# Reshaping a nanobody against a bacterial hydrogenase maturation protease

Target, a bacterial hydrogenase maturation protease: MSDSDVRPIVIGLGNPILTDDAIGWRVADVVRNALAPDLQVDIVQVCLGGLSLAEMLVDYHRAIIIDAIMTRDGQPGTVYHLHLTDLPGTLNSASAHDTNLTTALNALRRLGAVVPADGAIEFVAIEAQDVLTFSETCTPAVEASIPSAANTVLRLLGGDSSAS

Starting nanobody, numbered sequentially along its chain: QVQLVESGGGLVQPGGSLRLSCAASGFTLSDHLMSWVRQAPGEGFEWVSSINVNGITFDGDSAKGRFTTSRDDAKNTLYLQMSNLQPEDTGVYYCATEDEPGPNQPQISWGQGTQVTVSS

Here is the predicted structure of the unmutated complex.
């Protein structure tokens, strides 16, 4: 395990066989392959939520979570950049995979675990069209979003050493 | 207005090479994330490769090791160099850009596409 004191974690959430619910995994793979070999980043893909997801953030100071989202009025393929603190008030619905994440993080903090501050937990969320059909291929609009979503993650990672 | 025109497609034998071009007008190509996407007959879209404003390329699984995306800023043109082409690479190839990076709305501009056919 490399020096985790300064490295962020990137988490691709989803289920790779449920059409657009695979988007977090797909984008995480693209990011992994595009990173410079010497960049200190942990990248994982999981189909988890709640406490299990929160436990993955223990001892990190920053996290980027890539996930599918469905909103009432969203256009499939739209890429959002949000903080954890933005989710309840920004979108008409939350991702099923990040339900109870705030509650789980607070429970871990009460137990003395070190997790990132809520403002240091960011989402790159992609508006999905279909997360229920059995398919290994995303819908066309979501497929088209992969490079934009991956580029968004890379921009966030490329700025992690800046003084801003 | 943004306009993208793909060219360079054609019929090739398996193992052959092609270079696709995408001429951009109405915007500066190097200020945007640029992508190649393809659609095989009877199948969905597949993302092929992209290049961002910093010149970093991202490759889809099918393109890795065989296709190279590049751009010529003086000509405002995007390229896809394809090598070792196989029948599975047959399809219509599109170049695409987004109007602005960010969380607002995707504003994807597409060209009309160029046909690549790899004889089997």
């Amino acid at each position: 395990m490399s020096d985790s004191d300064v490295r962020p974690i990137v988490i691709g959430l989803g289920n790779p066989i449920l059409t657009d619910d695979a988007i977090g995994w797909r984008v995480a793979d693209v990011v992994r392959n595009a990173l410079a070999p010497d960049l200190q980043v942990d990248i994982v893909q999981v189909c988890l939520g709640g406490l299990s997801l929160a436990e993955m953030l223990v001892d990190y100071h920053r996290a980027i979570i890539i996930d599918a989202i469905m909103t009432r009025d969203g256009q499939p393929g739209t890429v959002y950049h949000l903080h954890l603190t933005d989710l309840p008030g920004t979108l008409n619905s939350a991702s099923a995979h990040d339900t109870n994440l705030t509650t789980a993080l607070n429970a871990l903090r009460r137990l003395g675990a070190v997790v990132p501050a809520d403002g240091a937990i960011e989402f790159v969320a992609i508006e999905a069209q279909d997360v229920l059909t059995f398919s290994e291929t995303c819908t066309p609009a979501v497929e088209a979003s992969i490079p934009s979503a991956a580029n968004t993650v890379l921009r966030l990672l490329g700025g992690d050493s800046s003084a801003s | 207005q943004v306009q993208l025109v793909e060219s360079g497609g054609g019929l090739v034998q398996p193992g052959g090479s092609l270079r696709l071009s995408c001429a951009a007008s109405g915007f500066t190509l190097s200020d945007h994330l640029m992508s190649w996407v393809r659609q095989a007959p009877g199948e969905g879209f597949e993302w092929v490769s992209s290049i961002n404003v910093n010149g970093i390329t991202f490759d889809g699984d099918s393109a890795k090791g065989r296709f190279t995306t590049s751009r010529d800023d003086a000509k405002n043109t995007l390229y896809l160099q394809m090598s070792n082409l196989q029948p599975e690479d047959t399809g219509v190839y599109y170049c695409a850009t987004e109007d602005e990076p960010g969380p607002n709305q995707p504003q994807i501009s597409w060209g009309q596409g160029t046909q690549v056919t790899v004889s089997s």

All structures and effects on binding described here were computational predictions, not measurements.

## CDR2 and the target's C-terminal tail

The I56L variant was compared with the starting nanobody, and its predicted binding was judged far better. In the binder's CDR2, Ile56 had only grazed target Ala34, whereas Leu56 rested against Asp160 and Ser161 in the target's tail. Binder Trp47 also gained packing and a backbone hydrogen bond with target Glu143. Leucine branches farther from the backbone than isoleucine, which may have suited the tail better. This variant became the current lead.

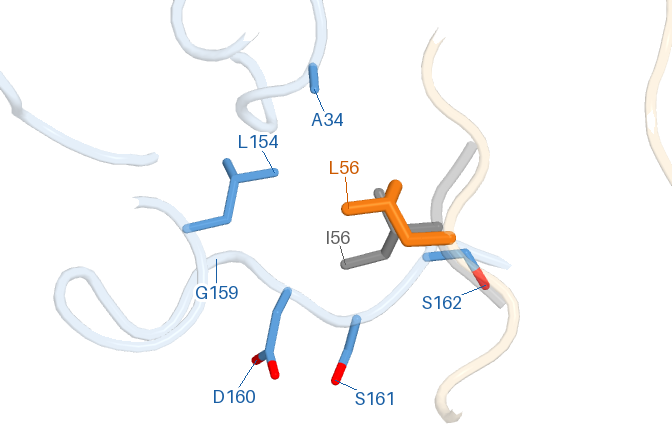
The I56L swap, with the old side chain in gray, the new one in orange and target residues, including Ala34, Asp160 and Ser161, in blue. These views use one predicted model apiece and draw its polar contacts as dashes; the discussion ignores those that don't recur across predictions.

## CDR3, CDR2 and the target's strand and helices

The N104G variant, set against the current lead, was predicted to be a roughly equivalent binder. Asn104 in CDR3 had no lasting target contact, and glycine merely brushed target Thr78. Binder Glu98 picked up packing against target Pro147, with no evident benefit, and the swap was not kept.

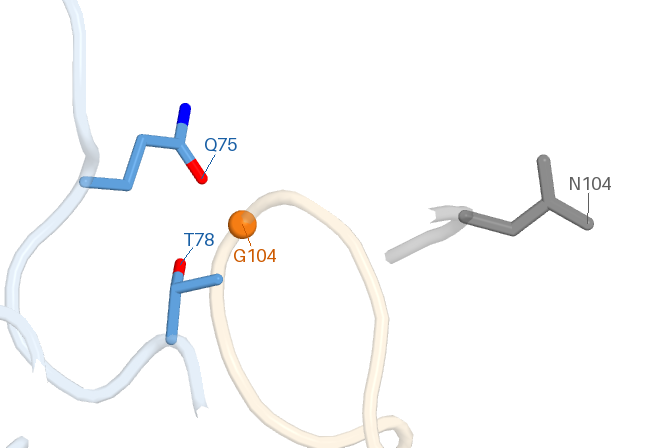
N104G near target Gln75 and Thr78, with the old binder laid onto the new pose.

Following N54D+G102S, modelled binding was sharply reduced. Binder Asn54 had hydrogen-bonded to target Asp160, including its backbone, and leaned on Ser161, while binder Gly102 had paired backbone to backbone with target Val79. Neither replacement held a contact, and the nanobody shifted, separating its Trp47 from target Glu143. Charge repulsion from Asp160 was one plausible cause and the loss of glycine's flexibility another. The lead stayed as it was.

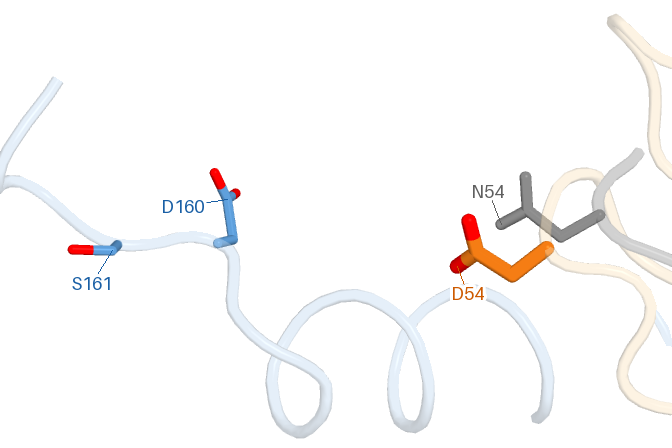
N54D beside target Asp160 and Ser161.

In models of the complex, G55Y+F58S+P101N bound far less favorably than the current lead and was dropped. Phe58 in CDR2 had covered a largely nonpolar target patch formed by Val30, Pro147, Ala150, Asn151 and Leu154. Binder Pro101 had lain against target Val79 and Thr152, and binder Gly55 had skimmed target Ser162. The variant could not be placed reliably, so its contacts were unknown. A small, polar serine would probably cover the patch poorly, though any of the swaps could have contributed.

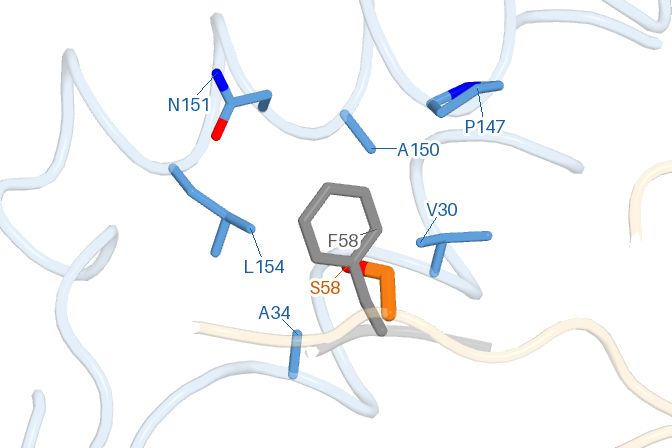
F58S laid onto the earlier design's pose, among target residues including Val30, Pro147 and Leu154.

With E100N in the binder, the complex was expected to be about as stable as before, and the lead was retained. Glu100 in CDR3 had formed a salt bridge with target Arg155, while asparagine found no steady partner. The binder also lost the Pro101 packing and the Gly102 bond to target Val79. These interactions apparently added little overall, as can happen when a salt bridge barely repays the cost of shedding water.

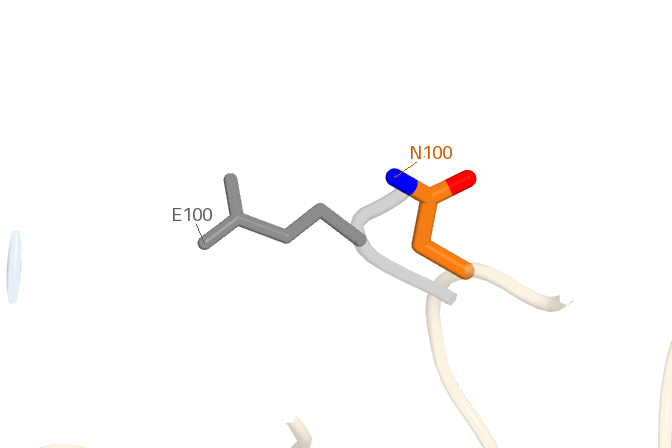
E100N with the old binder laid onto the new pose and no target residue near enough to draw.

When N54S+F58Y+I108M was introduced, the computed verdict was severe impairment. In the lead, Asn54 had held the target's tail, Phe58 had covered the helical patch, and Ile108 in CDR3 had lightly touched target Ala144. No dependable arrangement emerged for the variant, which was discarded. Serine may have been too short for the tail, or tyrosine's hydroxyl awkward to bury, but the effects could not be separated.

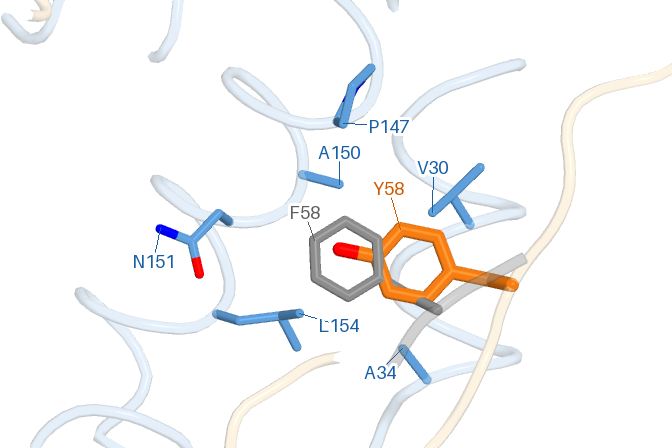
F58Y facing target residues including Val30, Ala150, Asn151 and Leu154.

The E100L+N104G+P106V variant was weighed against the current lead, and its predicted binding was judged better. Leu100 gave up the salt bridge and made no lasting contact. Binder positions 104 and 106, previously unengaged, now formed backbone-to-backbone hydrogen bonds with a target strand, Gly104 with His81 and Val106 with Val79. The contacts of binder Pro101 and Gly102 disappeared, while binder Val37, Phe45 and Ser50 settled against target Ala144, Pro140 and Pro147, respectively.

Valine has the backbone NH that proline lacks and favors extended conformations, so it plausibly helped CDR3 pair with the strand. N104G had made little difference alone, so any benefit from it probably depended on its companions. All three swaps were carried forward.

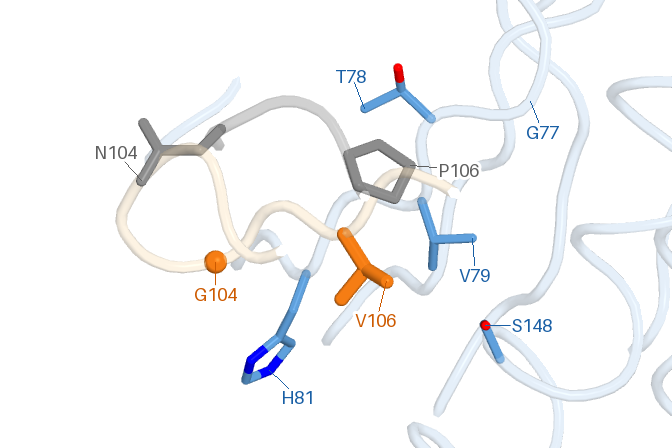
P106V and N104G alongside target residues including Thr78, Val79 and His81.

The F58L+P101I variant, set against this new lead, was predicted to be a stronger binder. Leu58 retained packing on target Val30 and Asn151 but gave up the rest of phenylalanine's patch. Ile101 just reached target Thr78, where the proline had by now held no contact. Binder Leu33 and Val106 gained packing on target Ser148 and Val79, respectively, while binder Glu98 lost its packing on Ser148. A smaller residue at 58 may have let other parts seat better, although neither swap was tested alone. This variant became the current lead.

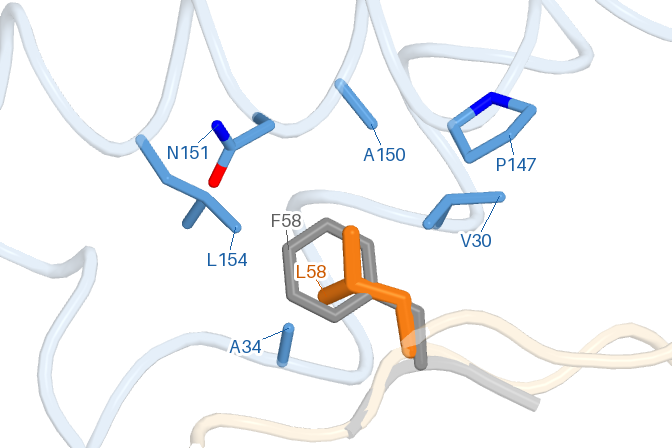
F58L with target residues including Val30, Pro147 and Asn151.

Following N54K+Q107T+I108S, computed binding fell steeply, and the swaps were rejected. Lys54 lost asparagine's hold on target Asp160 and Ser161, Thr107 lost glutamine's hydrogen bond and packing with target Thr78, and Ser108 scarcely reached target Ala144, where isoleucine had packed. The nanobody moved, and its Val37, Trp47 and Asn52 also lost contacts. Lysine's charge did not secure Asp160, suggesting that hydrogen-bond geometry mattered more here than opposite charge.

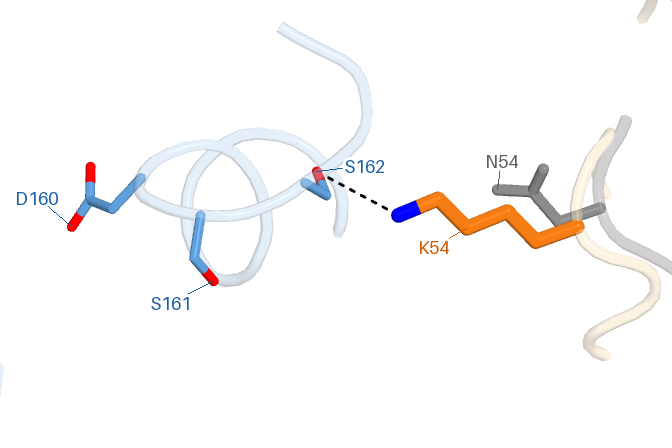
N54K beside target Asp160, Ser161 and Ser162.

## The helical face around target Val30 and Pro147

In the modelled complex, L58V bound far less favorably than the current lead. Binder Leu58 had packed against target Val30 and Asn151, and with valine no trustworthy pose was found. Valine is shorter and branches next to the backbone, so it probably could not reach a surface accessible to both leucine and phenylalanine. Leucine stayed.

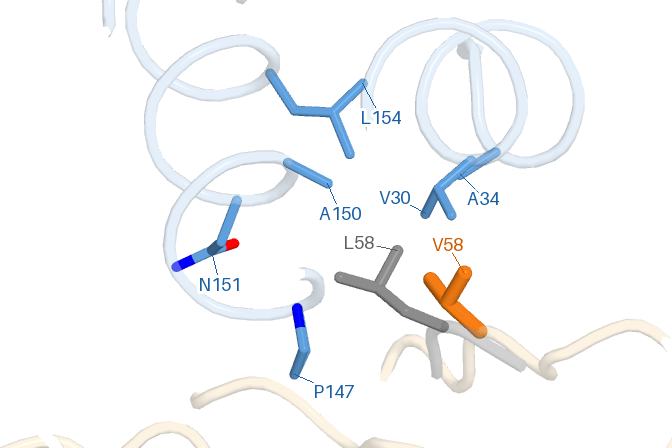
L58V opposite target residues including Val30 and Asn151.

Once the binder acquired S35D, the complex was expected to be much less stable. Ser35 in CDR1 had made glancing contact with target Pro147, and the aspartate variant could not be positioned with confidence. A likely explanation was the cost of burying a charge beside a nonpolar ring, so even a lightly contacting position could be sensitive. The swap was left behind.

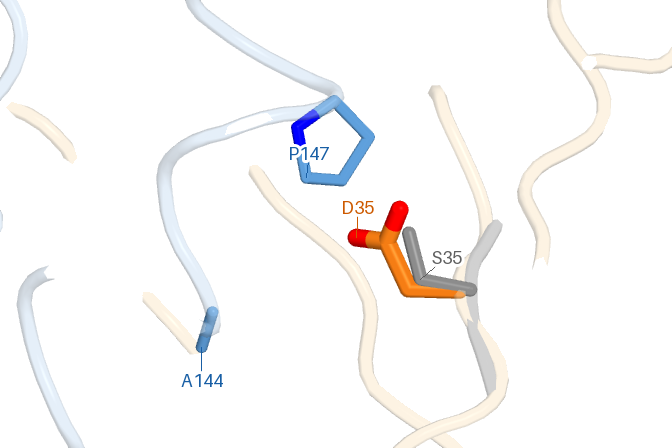
S35D laid onto the earlier design's pose, near target Ala144 and Pro147.

## CDR contacts across helix, strand and tail

When L58F+G104W was introduced, the predicted result was a large impairment, and the lead stood. Phe58 regained target Pro147 alongside Val30 and Asn151, and Trp104 preserved the backbone bond to target His81, but binder Val37 and Ile108 both came off target Ala144. Phenylalanine had served in earlier leads, so a bulky tryptophan straining CDR3 was a reasonable suspect, though reversing F58L may also have contributed.

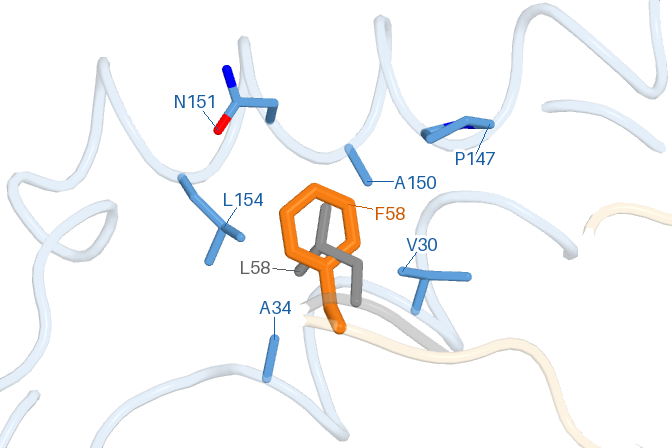
L58F among target residues including Val30, Pro147 and Asn151.

The G55W variant was assessed against the current lead, and its computed binding was judged about equal. Like glycine, tryptophan at this CDR2 position only brushed target Ser162, suggesting that its ring remained mostly in solvent. Binder Glu98 regained packing on target Ser148, but the swap was not adopted.

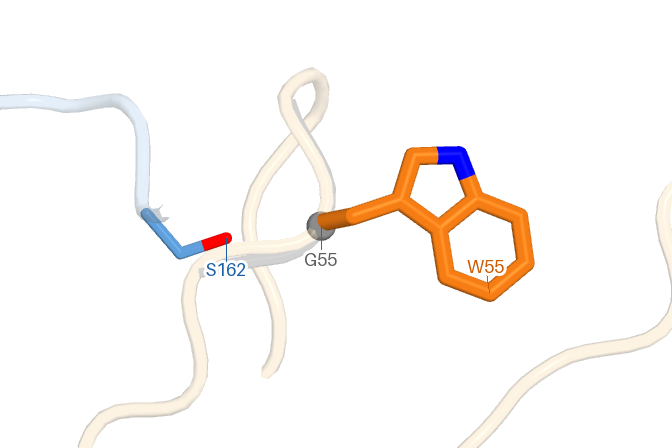
G55W next to target Ser162.

The L33I+N52G+N54S variant was predicted to be a far weaker binder than the current lead and was set aside. Leu33 in CDR1 had nestled against target Pro147, Ser148 and Asn151. In CDR2, Asn52 had hydrogen-bonded to target Asn151 and the Asp160 backbone, and Asn54 had gripped the tail. The variant yielded no reliable pose. Removing the amides probably dismantled this polar network, and isoleucine's different branching may have disturbed the packing.

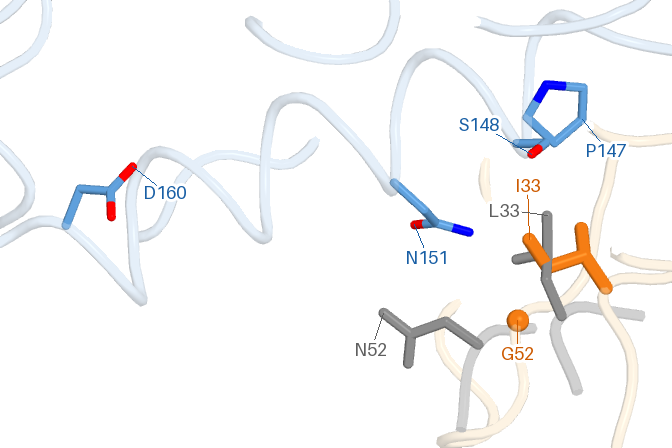
L33I and N52G with target Pro147, Ser148, Asn151 and Asp160.

Following I101V, predicted binding was essentially unaltered. Ile101 in CDR3 had only grazed target Thr78, and the shorter valine made no persistent contact, so that touch appeared dispensable. The lead kept isoleucine.

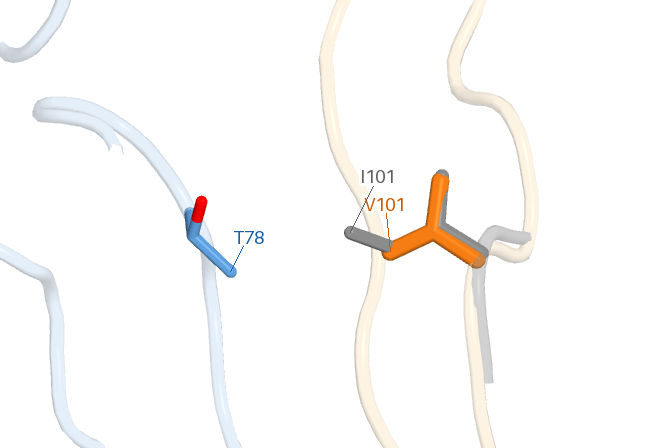
I101V near target Thr78.

## The whole interface

The best design carried I56L+F58L+E100L+P101I+N104G+P106V. It was predicted to bind far better than the starting nanobody, with a confidently modelled interface.

Its sequence: QVQLVESGGGLVQPGGSLRLSCAASGFTLSDHLMSWVRQAPGEGFEWVSSINVNGLTLDGDSAKGRFTTSRDDAKNTLYLQMSNLQPEDTGVYYCATEDLIGPGQVQISWGQGTQVTVSS

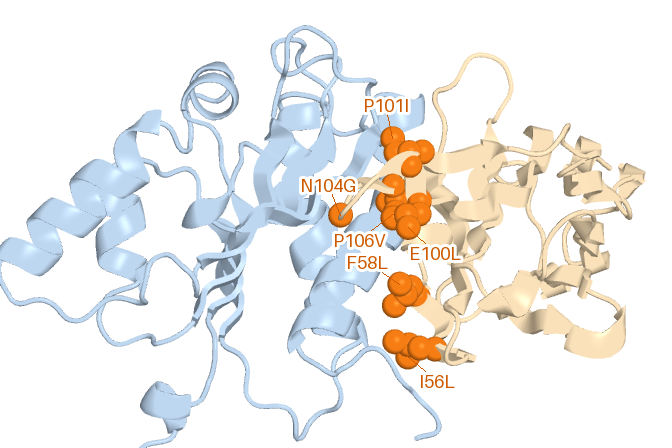
The whole final complex, with the target in pale blue, the binder in pale orange and side chains that differ from the start as orange spheres.

On the target's helices, the predictions favored a nonpolar binder surface built from Leu33, Val37, Phe45, Trp47, Leu58, Ile108 and Trp110. Position 58 seemed to need a hydrophobic side chain with enough reach: leucine or phenylalanine served, but valine did not. Position 35 favored a small, neutral serine over aspartate.

At the target's tail, they favored leucine at binder position 56 and hydrogen-bonding asparagines at 52 and 54. Every variant that replaced Asn54 fared far worse, although each carried other swaps too.

Along the target's strand, they favored a CDR3 able to pair through its backbone, with flexible Gly104 and strand-forming Val106, supported by Gln107 on target Thr78. Binder positions 55, 100 and 101 tolerated the single swaps tried. The changes to avoid, on these predictions, were shortening Leu58, placing a negative charge at 35, removing the CDR2 amides and, less certainly, adding a bulky ring at 104.